The target is mouse RNA-binding protein 12B-A (Rbm12b1), and the sequence used here may be a single domain of it: FYVHLKNLSLNTNKRDLRNLFRDTDLTNDQIKFVYKDERRTRYAFVMFKNQKDYNTALGLHKTVLQYRPVLIDPVSR

The binder is an antibody Fv, which starts as: VH: QVQLVQSGAEVKKPGASVKVSCKGSGYTFTDYYMHWVRQAPGQRLEWIGEINPYSGDTKYNQKFKGRVTLTVDISASTAYMELSSLRSEDTAVYYCARDEGYYDAFDIWGQGTLVTVSS VL: DVVMTQSPLSLPVTPGEPASISCRSSQSLVYSEGYTYLNWYLQKPGQSPQLLIYKVSNRDSGVPDRFSGSGSGTDFTLKISRVEAEDVGVYYCMQGTHWPYTFGQGTKVEIK

Backbone model:
């Protein structure tokens, strides 16, 4: 169960994302920031181990994190 | 309200160095990559490099590698570009530009700093 | 480096006429996720460049809808449906797909 996070602050770290998803069972190894040519982008992928946590995460779509609404989309692949 | 304000024009001799400042205001300085671009008289725009103000990580156009250094002072919300071993062909207007990052485009530009290199 | 080639380099226009600017890249600008990092900037006389179009066809905030971008792969076009006096200046395409980032030569749009 993967979600695609968009519009992240460049300052966002894995601890910030664990706090955003605090109602889920999320660890650092489930979070992968996306890089373009070794530079940080505003994208990340997060894997959830179960449907409950996945649905919880999708419900946080457009939650403001560090002054930016985080876009949270399902990954269809 | 979002602004990038650059330091004033400079006149330099060949072999000298120049350091241009770019102060950001009206936004979270560390949340956006900062780029430097130059435009020599009658020439196209030329990308010099970028810096992540949060981490200090840099990337340079290989054309300038070894002569350019990008730095930031986070407490002053200011980026710096230093270009050393100046040549007459380095005469240009130097711009800082903010990378919006979500759309991957330079959405805010400084006013430009003319650097003139003459003997 | 990816070479960006604009055509024409000079474009005299009468106000109210359409204008079209071509930009070609020496390599495909499609990135691994299918996004194409081709942007357009306008540099008005005596000003810094300003963003018009990002990622081929998306207008920046406040850019009038008479500006449109299109294209794919290596061939891109900026169109102005009806040129106004305030549209004069030099238009640049830029690619952000390949490192280092590169610009076209510019197209000078001016009133004849």
């Amino acid at each position: 169960f993967y979600v695609h996070l968009k519009n992240l602050s460049l300052n966002t770290n894995k601890r910030d994302l664990r706090n955003l998803f605090r109602d889920t069972d999320l660890t650092n190894d489930q979070i992968k920031f996306v890089y373009k040519d070794e530079r940080r982008t505003r994208y990340a992928f997060v894997m959830f181990k179960n449907q409950k946590d996945y649905n919880t995460a999708l419900g946080l779509h457009k939650t403001v994190l560090q002054y930016r609404p985080v876009l949270i989309d399902p990954v269809s692949r | 309200q979002v602004q990038l304000v650059q330091s004033g024009a400079e006149v330099k001799k060949p072999g000298a160095s120049v350091k241009v400042s770019c102060k950001g205001s009206g936004y979270t300085f560390t949340d956006y990559y900062m780029h430097w671009v130059r435009q020599a008289p009658g020439q196209r725009l030329e990308w010099i490099g970028e810096i992540n103000p949060y981490s200090g990580d840099t990337k340079y156009n290989q054309k300038f590698k070894g002569r350019v250094t990008l730095t930031v002072d986070i407490s002053a919300s200011t980026a710096y570009m230093e270009l050393s071993s100046l040549r007459s062909e380095d005469t240009a207007v130097y711009y800082c530009a903010r990378d919006e990052g979500y759309y991957d485009a330079f959405d805010i530009w400084g006013q430009g700093t003319l650097v003139t290199v003459s003997s | 480096d990816v070479v960006m080639t604009q055509s024409p380099l000079s474009l005299p226009v009468t106000p109210g006429e359409p204008a079209s600017i071509s930009c070609r890249s020496s390599q495909s600008l499609v990135y691994s996720e299918g996004y194409t990092y081709l942007n357009w900037y306008l540099q008005k006389p005596g000003q810094s460049p300003q963003l018009l179009i990002y990622k081929v066809s998306n207008r920046d905030s406040g850019v009038p809808d008479r500006f449109s971008g299109s294209g794919s792969g290596t061939d891109f076009t900026l169109k102005i449906s009806r040129v106004e006096a305030e549209d004069v200046g030099v238009y640049y395409c830029m690619q952000g797909t390949h490192w280092p980032y590169t610009f076209g030569q510019g197209t000078k749009v001016e009133i004849k």

The site on the target combines strand residues K6, Y35, K36, Y43, R68 and L71 with loop residues N7, S9 to N11, D37 to R40, R42 and Y67. Target residues have no prefix, while binder residues carry H: or L: for the heavy or light chain and are numbered sequentially along each. All structures and outcomes here are computed predictions, with no experimental measurement behind them.

What does L:N39S do in CDR-L1, given a starting design whose placement on the target is too uncertain to assign contacts?

It comes out slightly ahead in the prediction and is carried forward. The serine has no consistent contact with the target, so any benefit is probably indirect, perhaps through how the neighboring loops sit.

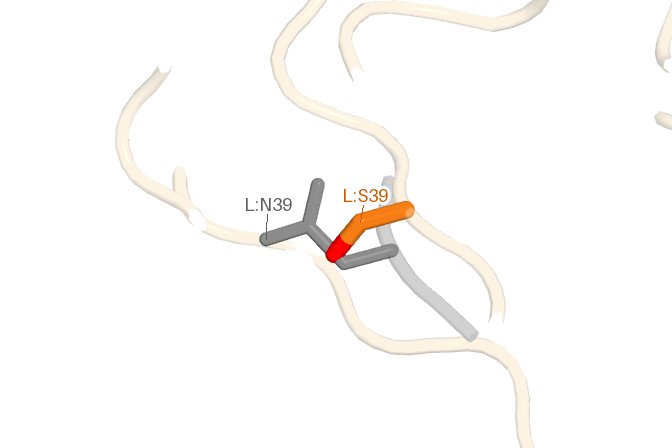
L:N39S, with no target residue near enough to draw; close-ups show the old side chain in gray, the new one in orange and target residues in blue. These views use one predicted model apiece and draw its polar contacts as dashes; a bond that most other predictions lack is treated as absent in the text.

In CDR-H3, H:E100 forms a salt bridge with R68 and hydrogen-bonds to R42 through its own backbone. What if H:E100D shortens it?

The candidate comes out about level with the best design so far, and the glutamate stays. Aspartate retains the backbone bond but loses the salt bridge, which suggests that this particular link to R68 adds little.

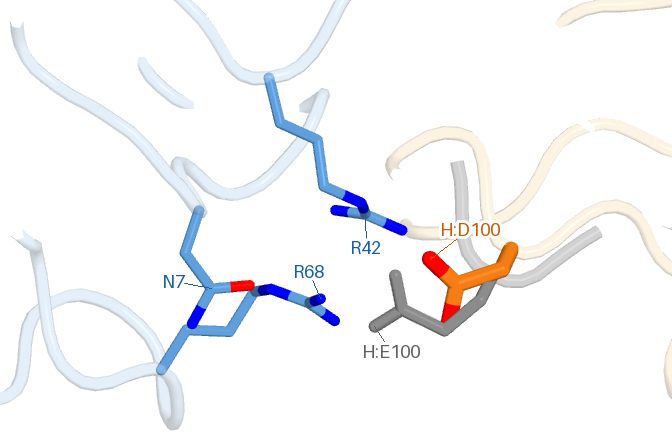
H:E100D with target residues N7, R42 and R68.

H:D104, also in CDR-H3, makes salt bridges to K36 and R39. How does H:D104Y fare?

It falls behind in the prediction and is dropped. The binder can no longer be placed reliably, plausibly because a bulky, neutral ring cannot pair with those positive charges as a carboxylate does.

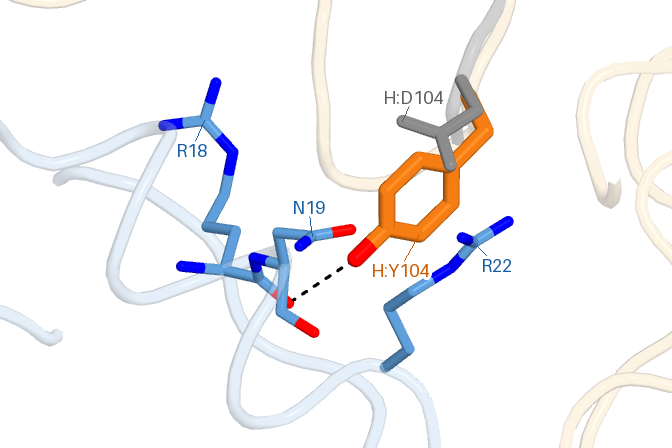
H:D104Y, with the old binder laid onto the new pose, beside target residues R18, N19 and R22.

What about H:D104W, which puts tryptophan in place of the same partner of K36 and R39?

This candidate also comes out behind and is set aside. Its pose is uncertain. An indole can stack against lysine or arginine, but here that does not seem to make up for the lost charge.

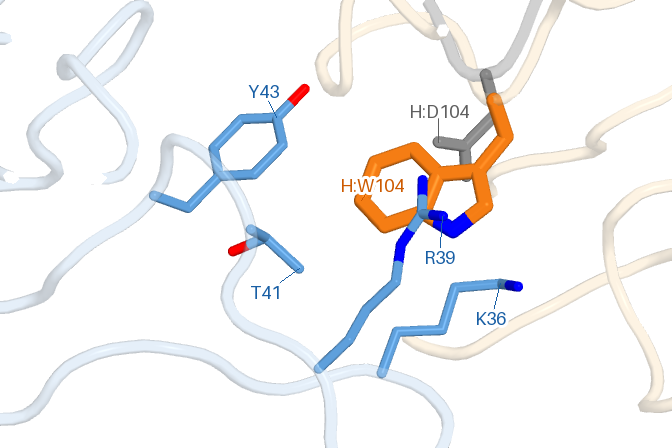
H:D104W with target residues K36, R39, T41 and Y43.

And if H:D104N swaps the acid facing K36 and R39 for an amide of nearly the same size?

The prediction puts it behind, with no dependable pose, so the aspartate remains. Since asparagine keeps the shape and removes the charge, the missing negative charge is a likelier common explanation than bulk for these three results.

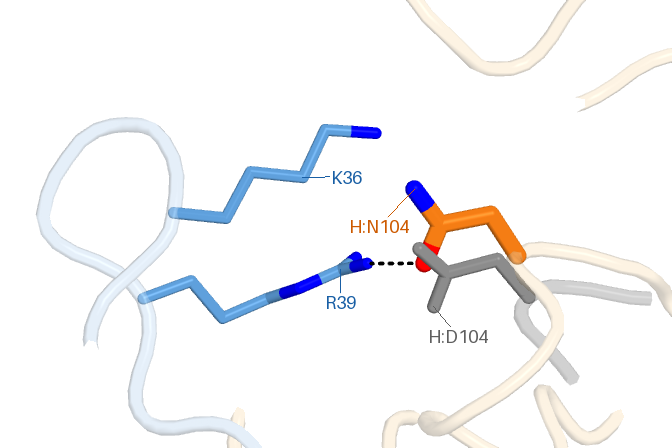
H:D104N with target residues K36 and R39.

Next door in CDR-H3, H:Y103 makes no lasting contact with the target. What comes of removing its hydroxyl with H:Y103F?

The candidate edges slightly ahead in the prediction and becomes the best design so far. Phenylalanine does not engage the target consistently either, so the contacts leave the gain unexplained.

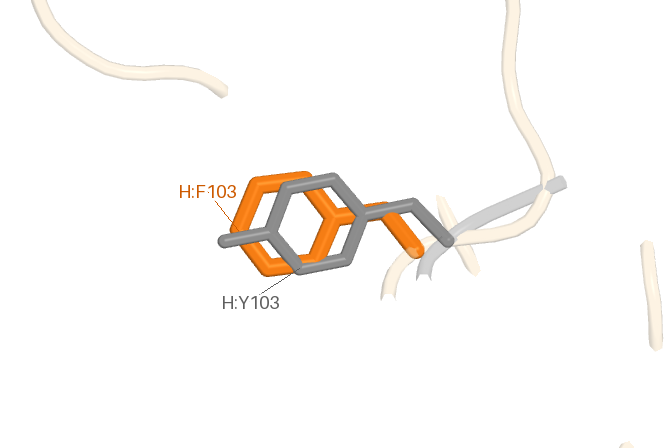
H:Y103F, with no target residue close enough to appear.

Suppose H:F103Y restores that hydroxyl while H:D104H replaces the aspartate, which in this design pairs with R39. What then?

The pair comes out far behind, and neither change is kept. No trustworthy pose emerges. Tyrosine at H:103 made only a slight difference on its own, so the histidine is the likelier cause, in keeping with the other losses of charge at H:104.

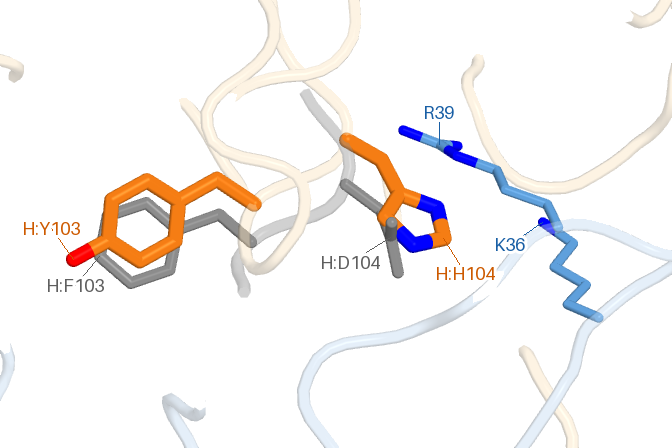
H:D104H and H:F103Y with target residues K36 and R39.

How does H:F103D do, putting an acid where the ring has no regular partner on the target?

It lands slightly behind in the prediction, and phenylalanine stays. The aspartate finds no regular partner either, although H:Y102 now rests against R42 and H:D104 against K36. Added contacts need not mean a better design, and the ring may help support the loop's shape.

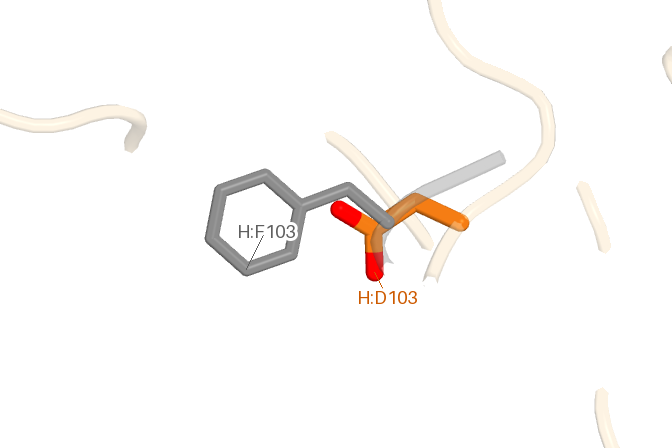
H:F103D, with no target residue in drawing range.

What happens when H:F103Y is combined with L:S39Y, at two positions that have no stable hold on the target?

This candidate comes out behind and is discarded. Its placement is unreliable. A large ring at L:39 may crowd the nearby loops, which would fit serine's slight edge over asparagine, but that change is not tested alone.

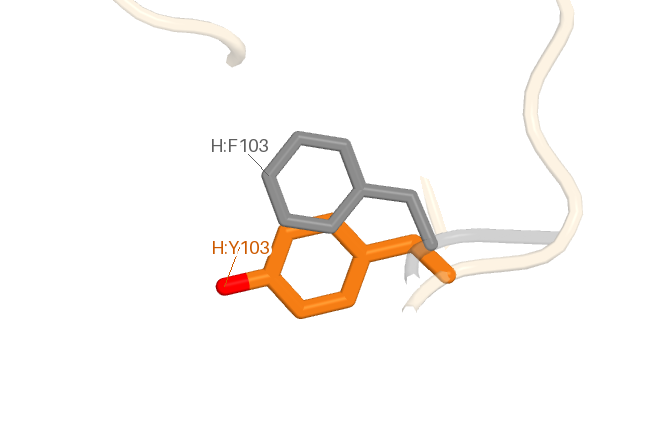
H:F103Y, with no target residue near enough to show.

What if H:F103Y instead accompanies H:E100S, replacing the glutamate that pairs with R68 and makes a backbone bond to R42?

The prediction places the candidate far behind, so both changes are dropped. There is no reliable pose to inspect. Aspartate is tolerated at H:100 without reaching R68, so negative charge or loop shape may matter more than that salt bridge, though serine's effect is not isolated.

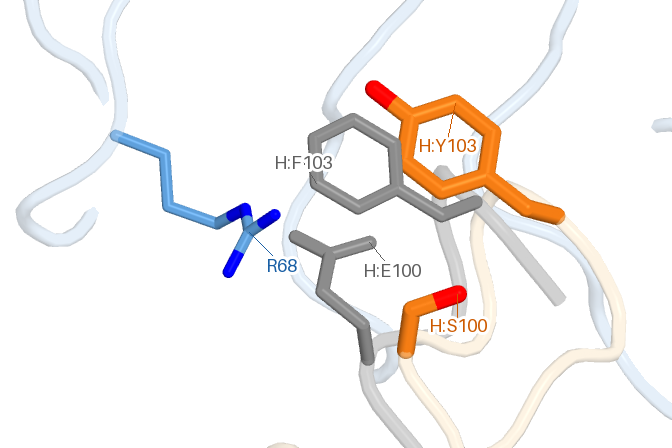
H:E100S and H:F103Y with target residue R68.

In CDR-H1, H:T28 only grazes Y67. What does H:T28I do together with H:F103Y?

It comes out slightly behind and is not adopted. Isoleucine settles against Y67, while H:Y103 still lacks a consistent contact. The deficit resembles what the tyrosine alone would give, suggesting that the new hydrophobic contact brings little.

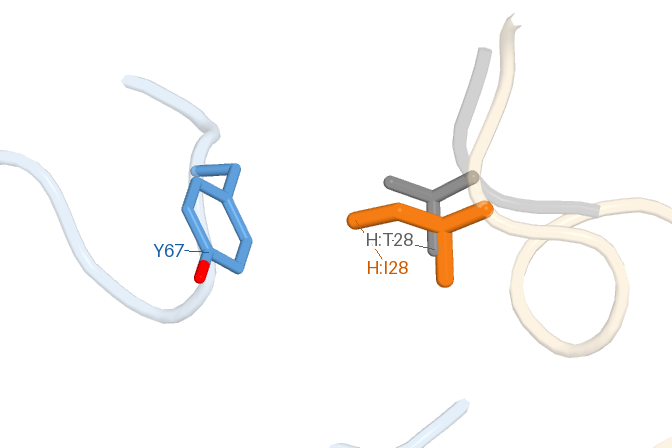
H:T28I with target residue Y67.

In CDR-H2, H:Y54 lies against N11, and H:D57 has no persistent target contact. How do H:Y54S and H:D57W fare together?

They come out ahead in the prediction, and both enter the best design so far. The serine only brushes L10 and N11, while the tryptophan packs against E38 and R39. Its broad ring may cover the aliphatic parts of those long side chains, but the smaller residue at H:54 could also ease the fit, so the credit belongs to the pair.

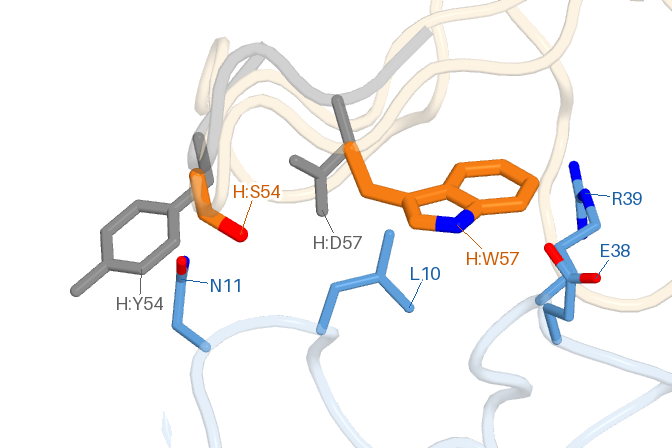
H:Y54S and H:D57W with target residues L10, N11, E38 and R39.

H:D31 in CDR-H1 hydrogen-bonds to S9 and the L10 backbone and forms salt bridges with R42 and R68. H:Y102 in CDR-H3 lies against K6, N7, R42 and Y43, and L:Y37 in CDR-L1 against K36. What follows from making H:D31Y, H:Y102D and L:Y37E at once?

The candidate falls far behind and is rejected. The binder has no well-defined position on the target. Removing a polar network and aromatic packing together probably costs more than the new acids can recover, though the share of each change is unknown.

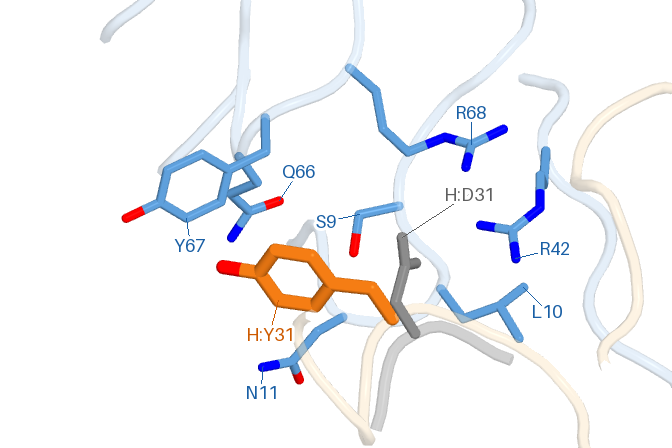
H:D31Y with target residues S9, L10, N11, R42, Q66, Y67 and R68.

H:S54 lightly touches L10 and N11, H:W57 covers E38 and R39, and H:F103 has no firm contact. What about H:S54Y, H:W57D and H:F103G together?

In the prediction they trail far behind, and none is retained. The pose becomes uncertain. Undoing the CDR-H2 pair presumably surrenders its gain, and glycine may add to the loss by making CDR-H3 more flexible.

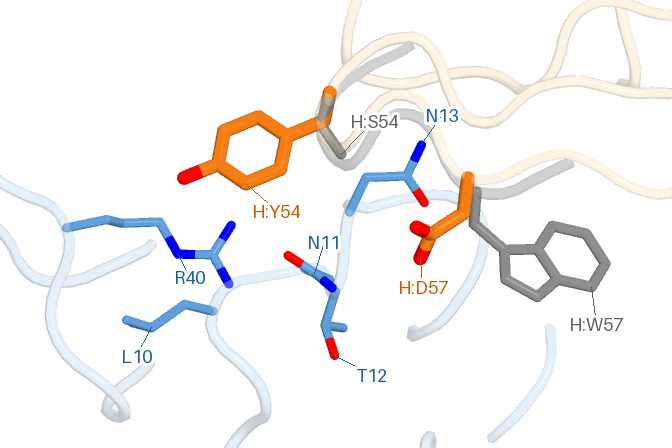
H:S54Y and H:W57D, with the old binder laid onto the new pose, beside target residues L10, N11, T12, N13 and R40.

L:Y31 in CDR-L1 rests on K36 and hydrogen-bonds to the D37 backbone. What does the larger ring of L:Y31W do?

It comes out roughly even, so the tyrosine stays. Tryptophan spreads over V34, Y35 and K36 but gives up the bond to D37. Elsewhere, L:Y35 gains a hydrogen bond to K6 and packing with Y43, and L:W99 meets E38, while H:T30 loses its bond to N11 and L:Y37 its packing with K36. The gains and losses appear to cancel.

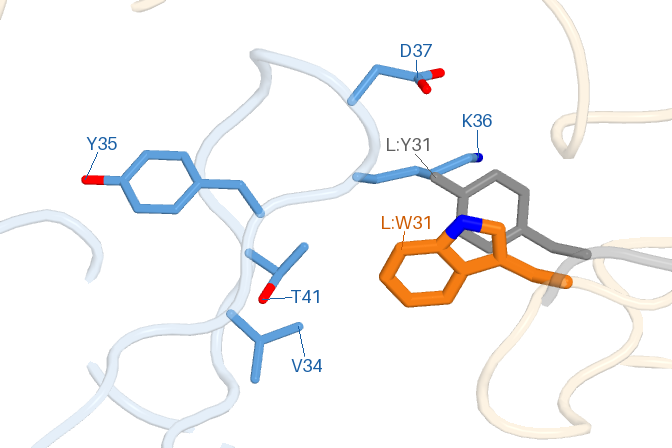
L:Y31W with target residues V34, Y35, K36, D37 and T41.

Which design is best overall?

It is the one carrying L:N39S, H:Y103F, H:Y54S and H:D57W. It comes out far ahead of the start, although its predicted interface remains weak.

Its sequence is: VH: QVQLVQSGAEVKKPGASVKVSCKGSGYTFTDYYMHWVRQAPGQRLEWIGEINPSSGWTKYNQKFKGRVTLTVDISASTAYMELSSLRSEDTAVYYCARDEGYFDAFDIWGQGTLVTVSS VL: DVVMTQSPLSLPVTPGEPASISCRSSQSLVYSEGYTYLSWYLQKPGQSPQLLIYKVSNRDSGVPDRFSGSGSGTDFTLKISRVEAEDVGVYYCMQGTHWPYTFGQGTKVEIK

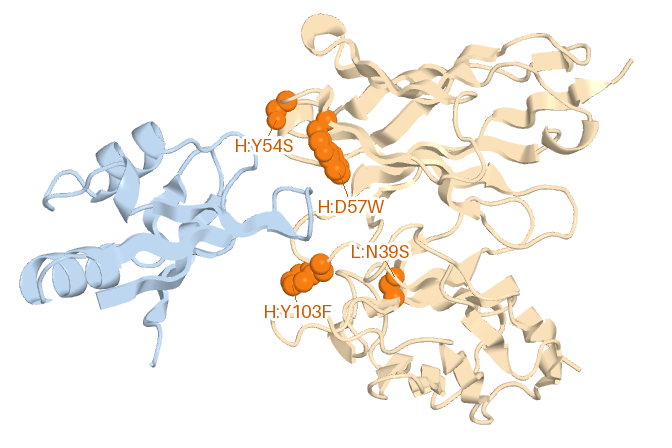
The whole final complex, with the target in pale blue, the binder in pale orange and the side chains that differ from the start as orange spheres.

What does this target want from a binder?

The predictions favor well-placed acids against its lysines and arginines, with aromatic rings alongside. The clearest case is H:D104, which pairs with K36 and R39 and where even asparagine falls behind. H:E50 and H:D99 also pair with R39, and H:D31 with R42 and R68, though none of these is tested alone. Aromatic packing comes from H:Y33, H:W57 and L:W99 around R39, from L:Y31 and L:Y37 at K36, and from H:Y102 across K6, N7, R42 and Y43.

The predictions also favor serine at H:54 together with tryptophan at H:57 and, slightly, phenylalanine at H:103 and serine at L:39. Either acid serves at H:100, and either tyrosine or tryptophan at L:31. They weigh against neutralizing H:D104, and against the combinations that remove the acid at H:100, put a large ring at L:39, or replace H:D31, H:Y102 and L:Y37 together.